# Reading a nanobody interface built around one glutamate

The residue to watch on this target is a glutamate partway along a helix. It is a charged side chain flanked by greasy neighbours, so a binder has to satisfy its charge and cover the apolar surface around it. The target is a DUF3263 domain-containing protein from Nocardia, and the binder is a nanobody. Everything here, structures and binding outcomes alike, comes out of a structure prediction model, and none of it was measured in a lab.

Target sequence: MNQMETELLEFAVAWAPYGGNDDEAFVRFGLSSVQFHARLLRLLHGPAAHVLTHATRAALHRQCSDRLRHVRYENDRPA

Starting nanobody: DVQLQASGGGSVQAGGSLRLSCVASQNISSFFLMGWYRQVPGSQRERVALIGSSLRIYAGSVEGRFTISRDNAKNSIYLQMNNLKPEDSAVYYCRADGIESYWGQGTQVTVSS

Numbering simply runs along each chain as shown, so it won't match standard antibody schemes.

## The starting contacts

The glutamate is the target's Glu10. In the starting model, the binder's CDR2 holds it through Ser53 and Ser54, each using both its backbone and its side chain to hydrogen-bond to it. The backbone of Leu55 adds another hydrogen bond. From CDR1, Phe32 covers target Leu9, Glu10, Val13, Val51 and Leu52, while Leu33 lies against Glu10, Val13 and Ala14. Further along the helix, binder Leu50 meets Ala14 and Ile57 covers Trp15. Framework Arg47 reaches the backbone of Ala14 with its side chain and rests on Tyr18.

Each round below mutates the best design so far, which I'll call the template.

## CDR1 and its neighbours along the helix

Round 1 combines leucine 33 to valine, serine 53 to alanine and serine 101 to glycine. This form of the binder is predicted to grip the target far less tightly, so the template stays. Leu33 had been covering Glu10, Val13 and Ala14, and Ser53 had been bonding to Glu10; Ser101 had no steady contact. The model finds no reliable placement for the variant. One plausible factor is that alanine has no hydroxyl to offer Glu10, but the three mutations can't be separated.

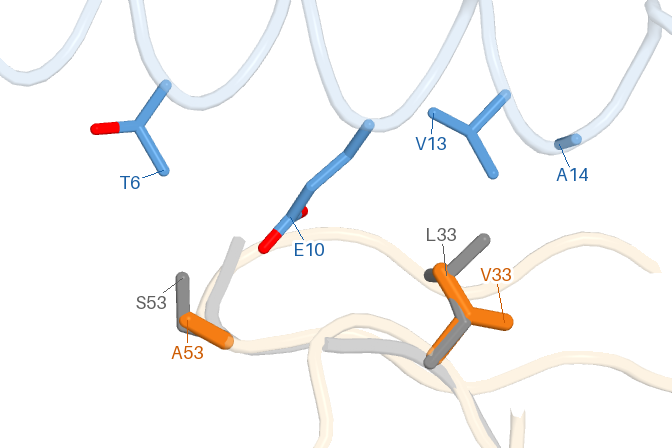
Leucine 33 to valine and serine 53 to alanine, laid onto the earlier design's pose, with the old side chains in gray, the new ones in orange, and target Thr6, Glu10, Val13 and Ala14 in blue. Dashes in these pictures mark polar contacts in a single prediction; some don't hold up in repeat predictions, and the text doesn't count them.

Round 2 pairs phenylalanine 32 to leucine with isoleucine 99 to alanine. Taken together, they appear to favor binding in the prediction, and this design becomes the template. Leu32 keeps Leu9, Glu10 and Val13 but gives up Val51 and Leu52. In CDR3, Ile99 only grazed His50, Val51 and Thr53, whereas Ala99 forms a backbone-to-backbone hydrogen bond with Val51. Ser54 also gains contact with Glu7. The smaller alanine may let the two backbones come together, though the round doesn't show which mutation matters more.

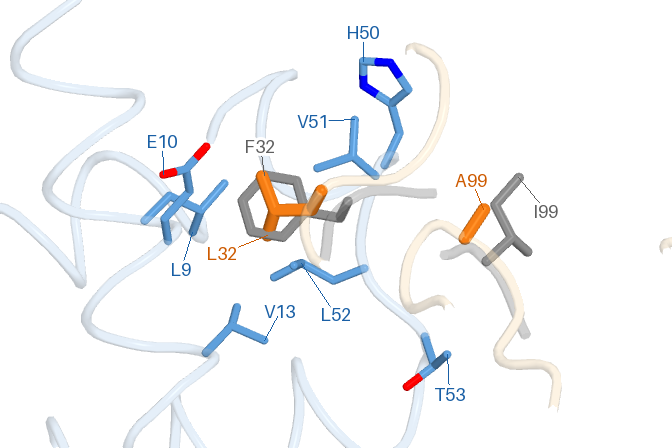
Phenylalanine 32 to leucine and isoleucine 99 to alanine, near target Leu9, Glu10, Val13, His50, Val51, Leu52 and Thr53.

Round 3 brings leucine 33 to tyrosine, glycine 52 to lysine and serine 54 to histidine. It seems that this variant binds far less strongly than the template, as modelled, and it is dropped. In the template, Leu33 covers Glu10, Val13 and Ala14, Gly52 lightly meets Glu10, and Ser54 touches Glu7 while its backbone bonds to Arg28. No dependable pose emerges for the variant. All three new side chains are bulkier, so crowding is a reasonable suspicion.

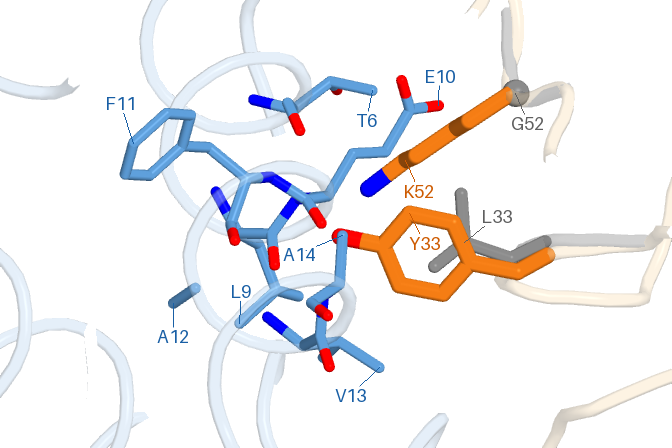
Leucine 33 to tyrosine and glycine 52 to lysine, laid onto the earlier design's pose, near target Thr6, Leu9, Glu10, Phe11, Ala12, Val13 and Ala14.

## CDR2 between Glu10 and Trp15

Round 4 tries leucine 55 to proline and isoleucine 57 to glycine. With this pair, predicted binding weakens greatly, and the template is unchanged. Leu55 had been lying against Glu10 and Ile57 against Trp15; the model can't place the variant with confidence. Glycine has no side chain with which to cover a tryptophan, which may contribute, but proline arrives at the same time.

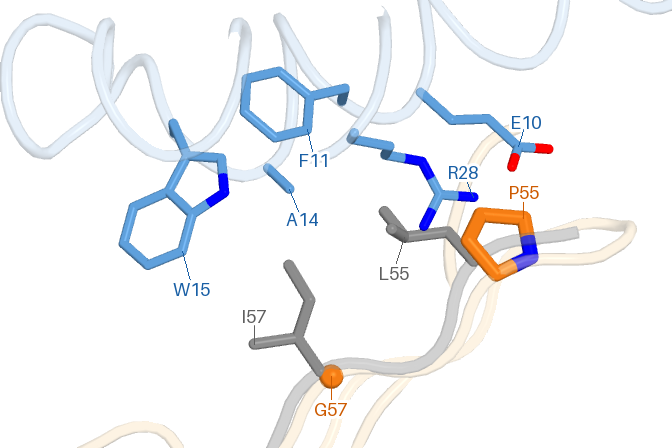
Leucine 55 to proline and isoleucine 57 to glycine, laid onto the earlier design's pose, near target Glu10, Phe11, Ala14, Trp15 and Arg28.

Round 5 takes leucine 32 to tryptophan and leucine 55 to methionine. This form is predicted to hold the target far less tightly, so it goes no further. Leu32 was covering Leu9, Glu10 and Val13, and Leu55 was against Glu10. Neither replacement gets a trustworthy position. Tryptophan is much larger than leucine and may simply not fit, although the methionine can't be cleared of blame.

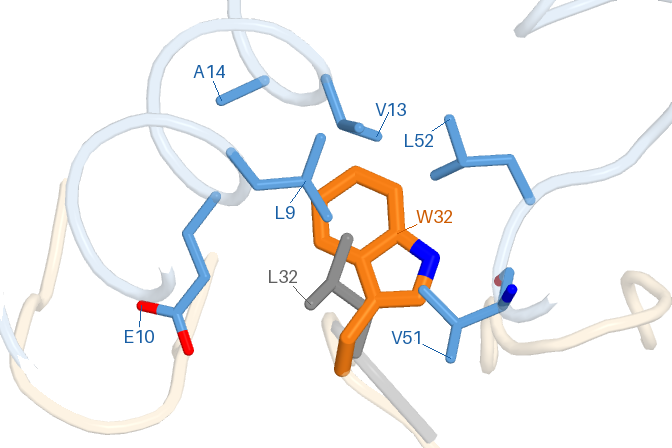
Leucine 32 to tryptophan, laid onto the earlier design's pose, near target Leu9, Glu10, Val13, Ala14, Val51 and Leu52.

Round 6 has serine 53 to tyrosine and glutamate 100 to threonine. Together, these appear to disfavor binding in the model, and the template stands. Tyr53 rests on Gln3 and keeps its backbone hydrogen bond to Glu10, but the side-chain bond that Ser53 made there is gone. Ser54 loses Glu7 as well. Position 100 just brushes Thr53 before and after. The new contact with Gln3 probably doesn't repay the lost polar one.

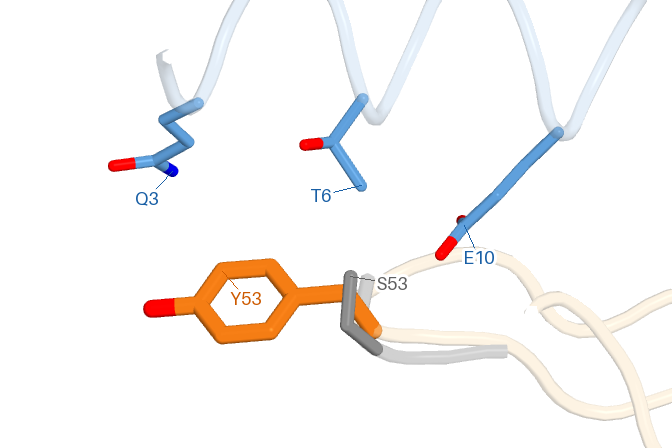
Serine 53 to tyrosine, near target Gln3, Thr6 and Glu10.

Round 7 combines glycine 52 to glutamate, serine 53 to histidine and alanine 99 to isoleucine. It seems that this variant binds much less strongly than the template, by prediction, and it is set aside. Gly52 had a light contact with Glu10, Ser53 bonded to Glu10, and Ala99 shared a backbone hydrogen bond with Val51. No convincing pose is returned. A second glutamate near Glu10 would be expected to repel it, but the round doesn't isolate that effect.

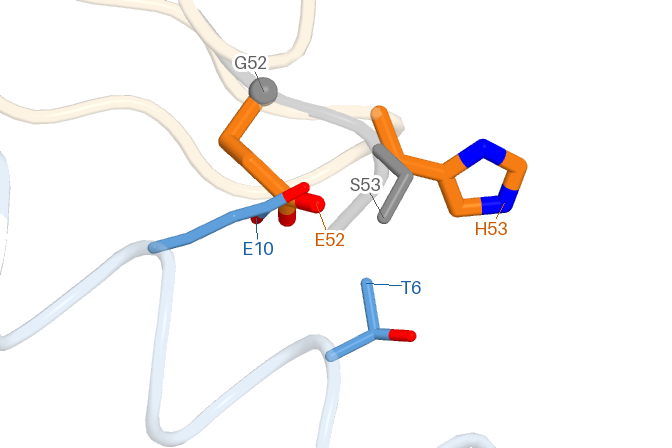
Serine 53 to histidine and glycine 52 to glutamate, laid onto the earlier design's pose, near target Thr6 and Glu10.

Round 8 makes serine 54 to alanine and serine 101 to glycine. With both in place, computed binding weakens, and the template remains. This one is subtle, because CDR2 gains something: Ala54 touches Thr6 and Glu7 and its backbone bonds to Glu10 instead of Arg28, while Leu55 adds a backbone bond to Glu10 and contact with Phe11. Elsewhere, Leu32 loses Leu9, Ala99 loses its backbone bond to Val51, and position 101 loses its faint touch on Thr53. Those losses may outweigh the gains.

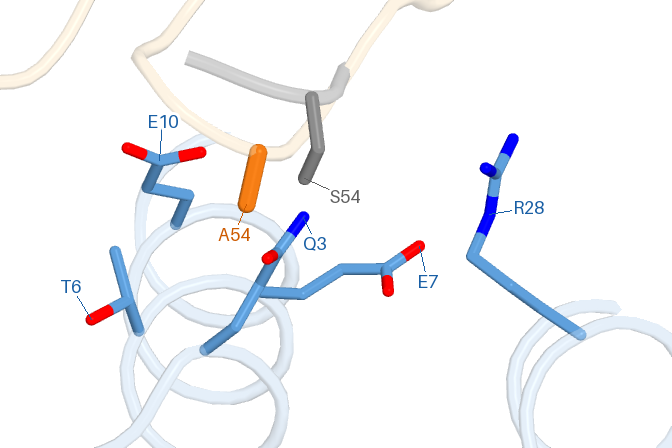
Serine 54 to alanine, near target Gln3, Thr6, Glu7, Glu10 and Arg28.

Round 9 pairs leucine 50 to tryptophan with glutamate 100 to lysine. This form is predicted to grip the target far less tightly, and it isn't kept. Leu50 had been resting on Ala14, but Trp50 finds no steady contact at all. Lys100 brushes Thr53 just as Glu100 did, and Ser54 loses Glu7. Tryptophan is probably too big for the place leucine occupies beside a small alanine.

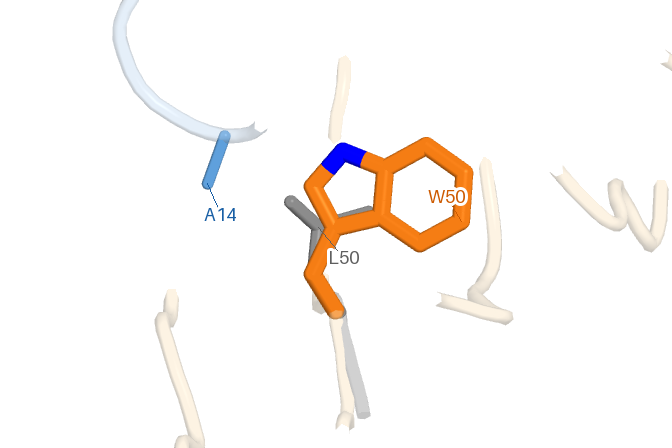
Leucine 50 to tryptophan, near target Ala14.

Round 10 brings glycine 52 to tyrosine, serine 53 to leucine and isoleucine 57 to arginine. Taken together, they appear strongly unfavorable for binding in the model, so the template holds. The contacts at stake are Gly52's light one with Glu10, Ser53's hydrogen bonds to Glu10 and Ile57's cover over Trp15. The variant has no pose worth reading. Leucine's side chain can't hydrogen-bond to Glu10, which is one likely cost among three changes.

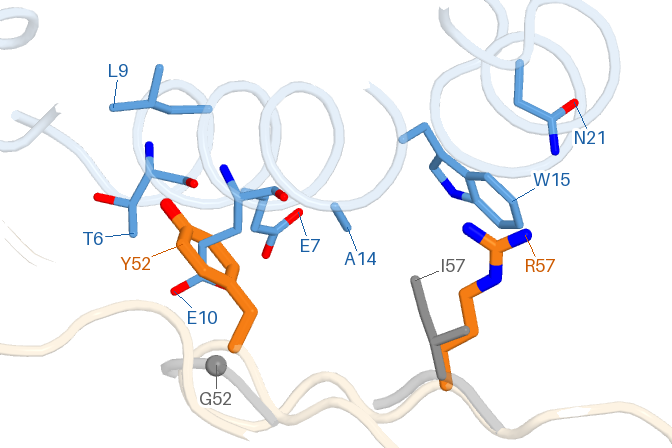
Glycine 52 to tyrosine and isoleucine 57 to arginine, laid onto the earlier design's pose, near target Thr6, Glu7, Leu9, Glu10, Ala14, Trp15 and Asn21.

Round 11 tests leucine 33 to serine, serine 53 to aspartate and isoleucine 57 to serine. It seems that this variant binds far less strongly than the template, again as predicted, and it is discarded. Leu33 and Ile57 were covering apolar surface at Val13, Ala14 and Trp15, and Ser53 was bonding to Glu10. The model gives no clear placement. Aspartate facing Glu10 sets negative against negative, a plausible part of the problem.

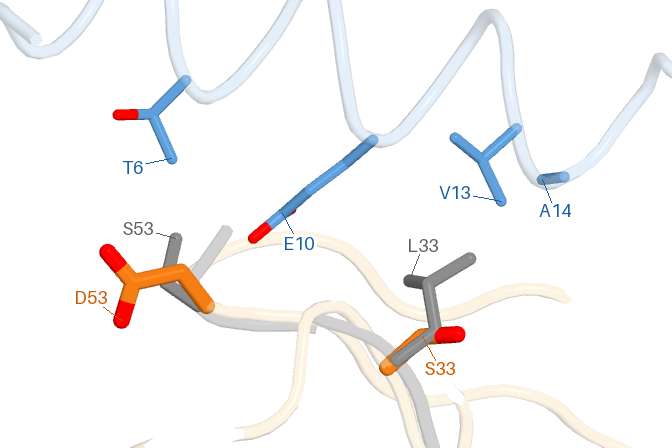
Leucine 33 to serine and serine 53 to aspartate, laid onto the earlier design's pose, near target Thr6, Glu10, Val13 and Ala14.

## The Trp15 edge and the base of CDR3

Round 12 combines isoleucine 57 to leucine, aspartate 97 to leucine and serine 101 to alanine. With these three, predicted binding improves, and the result is the new template. Leu57 still covers Trp15, now joined there by Arg47, and Leu55 regains a backbone hydrogen bond to Glu10. Leu97 lightly meets Val13, where Asp97 had no steady contact; position 101 grazes Thr53 either way. Replacing a charge with an apolar side chain near Val13 may help, but credit can't be assigned.

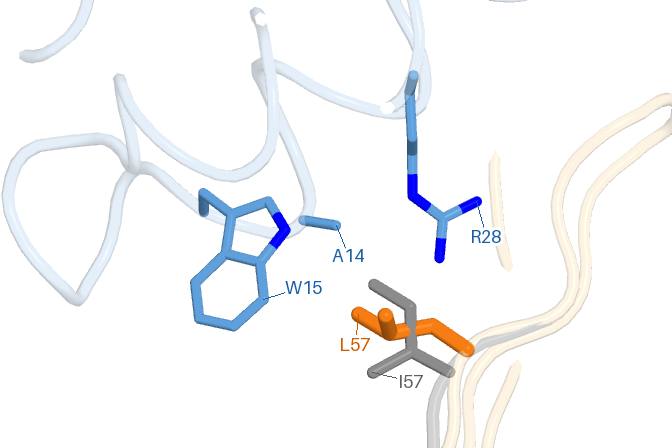
Isoleucine 57 to leucine, near target Ala14, Trp15 and Arg28.

Round 13 takes leucine 57 to glycine, glycine 98 to alanine and alanine 101 to asparagine. This form is predicted to hold the target far less tightly, and the template is retained. Leu57 was covering Trp15, Gly98 shared a backbone-to-backbone hydrogen bond with Thr53, and Ala101 only skimmed Thr53. The variant can't be positioned reliably. As in round 4, glycine leaves Trp15 without a side chain over it, a likely but unisolated cost.

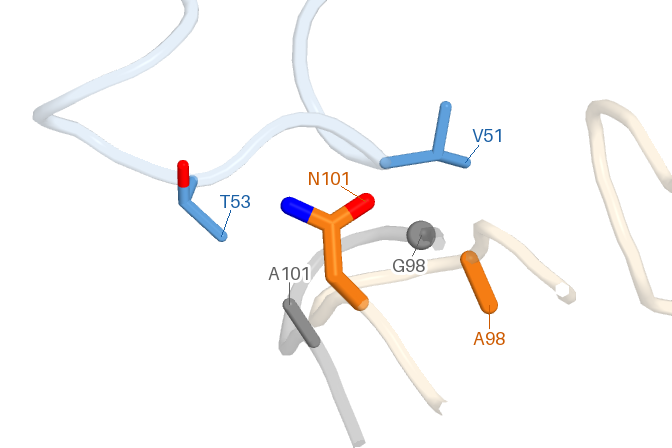
Glycine 98 to alanine and alanine 101 to asparagine, near target Val51 and Thr53.

## The leucines of CDR1 and CDR2

Round 14 pairs leucine 33 to valine with leucine 55 to arginine. Together they appear to disfavor binding strongly in the prediction, so neither is adopted. Leu33 covers Glu10, Val13 and Ala14, while Leu55 lies on Glu10 and bonds to it through its backbone. No firm pose results. Valine is smaller than leucine and may fill the space less well; arginine's positive charge, which might look attractive next to Glu10, doesn't rescue the pair.

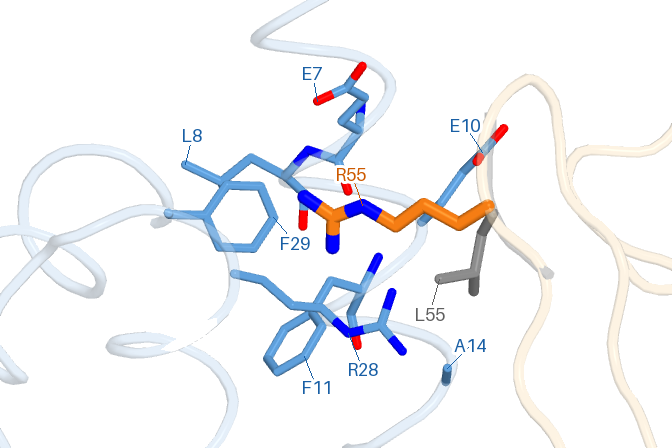
Leucine 55 to arginine, laid onto the earlier design's pose, near target Glu7, Leu8, Glu10, Phe11, Ala14, Arg28 and Phe29.

Round 15 has leucine 50 to tyrosine, leucine 55 to phenylalanine and leucine 57 to isoleucine. It seems that this variant binds far less strongly than the template, according to the model, and it is rejected. The leucines were meeting Ala14, Glu10 and Trp15 respectively, and the model loses confidence in all three places. Isoleucine 57 served in the earlier template, so the two bulky aromatics are the likelier trouble, though that remains an inference.

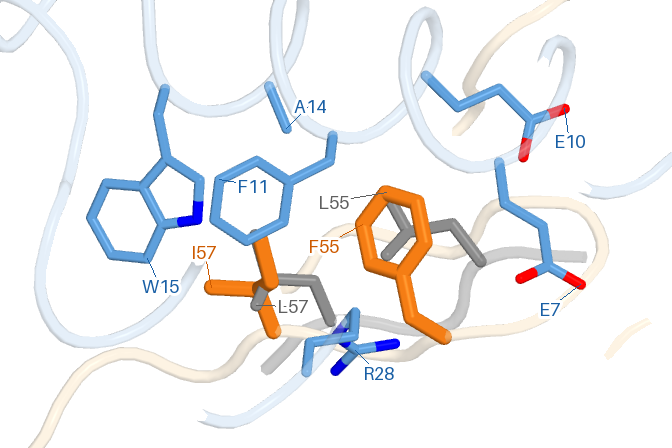
Leucine 55 to phenylalanine and leucine 57 to isoleucine, near target Glu7, Glu10, Phe11, Ala14, Trp15 and Arg28.

Round 16 makes leucine 32 to isoleucine, serine 53 to aspartate and leucine 55 to alanine. With this set, expected binding weakens greatly, and the template carries on. Leu32 was covering Leu9, Glu10 and Val13; Ser53 and Leu55 were both engaged with Glu10. The variant yields no settled pose. Aspartate again brings a negative charge up to Glu10, which probably hurts, but two leucines change alongside it.

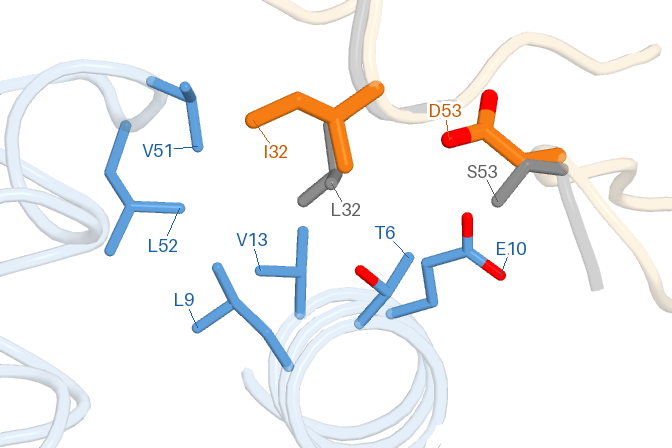
Leucine 32 to isoleucine and serine 53 to aspartate, laid onto the earlier design's pose, near target Thr6, Leu9, Glu10, Val13, Val51 and Leu52.

## The CDR3 backbone beside Val51 and Thr53

Round 17 combines glycine 98 to arginine and alanine 99 to threonine. This form is predicted to grip the target far less tightly, and the template stays put. Gly98 and Ala99 had each shared a backbone-to-backbone hydrogen bond, with Thr53 and Val51 respectively. Both bonds vanish, leaving faint contacts with Val51 and Leu52, plus His50 from Thr99. Arg47 also loses Trp15, and Leu55 its backbone bond to Glu10. The larger side chains may hold the backbones apart.

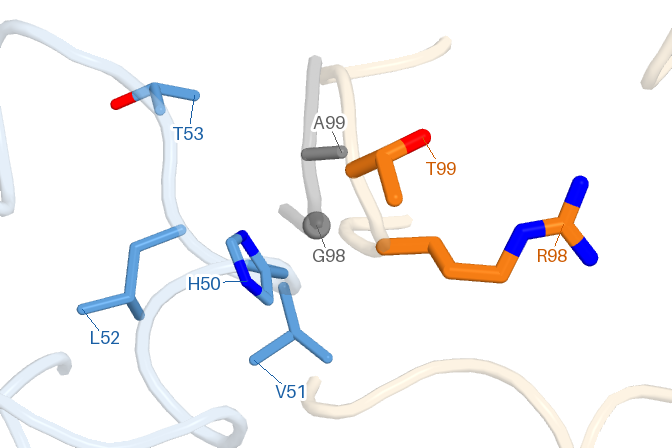
Alanine 99 to threonine and glycine 98 to arginine, near target His50, Val51, Leu52 and Thr53.

## What this target wants from a binder

The best design overall is the template set in round 12. It differs from the start by leucine at 32, 57 and 97 and alanine at 99 and 101, and it is predicted to bind far better than the start.

Final nanobody: DVQLQASGGGSVQAGGSLRLSCVASQNISSFLLMGWYRQVPGSQRERVALIGSSLRLYAGSVEGRFTISRDNAKNSIYLQMNNLKPEDSAVYYCRALGAEAYWGQGTQVTVSS

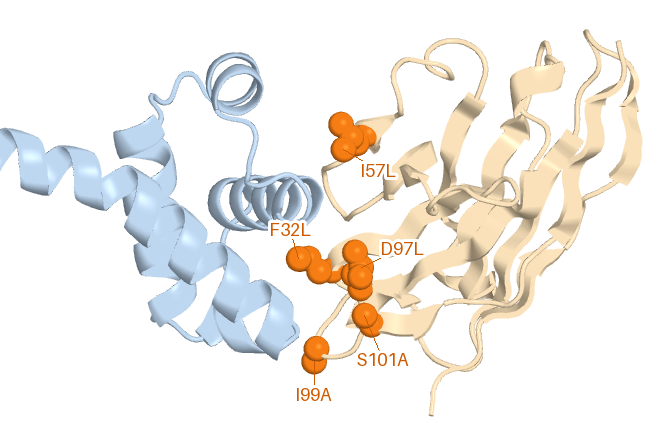
The whole final complex, with the target in pale blue, the binder in pale orange, and the side chains that differ from the start as orange spheres.

The predictions favor small, hydrogen-bonding residues facing Glu10. Serine at 53 outlasts every replacement tried, and negative charge there looks especially unwise. Serine at 54 also holds its place, though its alanine version costs less than most changes and came with a second mutation.

Around that polar centre, they favor medium-sized apolar side chains: leucine at 32 and 33 over Leu9, Val13 and Ala14, leucine at 50 beside Ala14, and leucine at 55 along Glu10. Larger aromatics do poorly in the combinations tried, although phenylalanine at 32 was workable in the start. Trp15 wants an apolar cover from position 57, where leucine and isoleucine both appear in working designs; glycine, serine and arginine appear only in failed combinations.

In CDR3, keep 98 and 99 small, as glycine and alanine, so that the backbone can pair with Thr53 and Val51. Keep Arg47 too: it was never varied, but it reaches Ala14, Trp15 and Tyr18. Most rounds changed several residues at once, so treat these as well-supported leanings within the model and test single mutations before leaning on any one of them.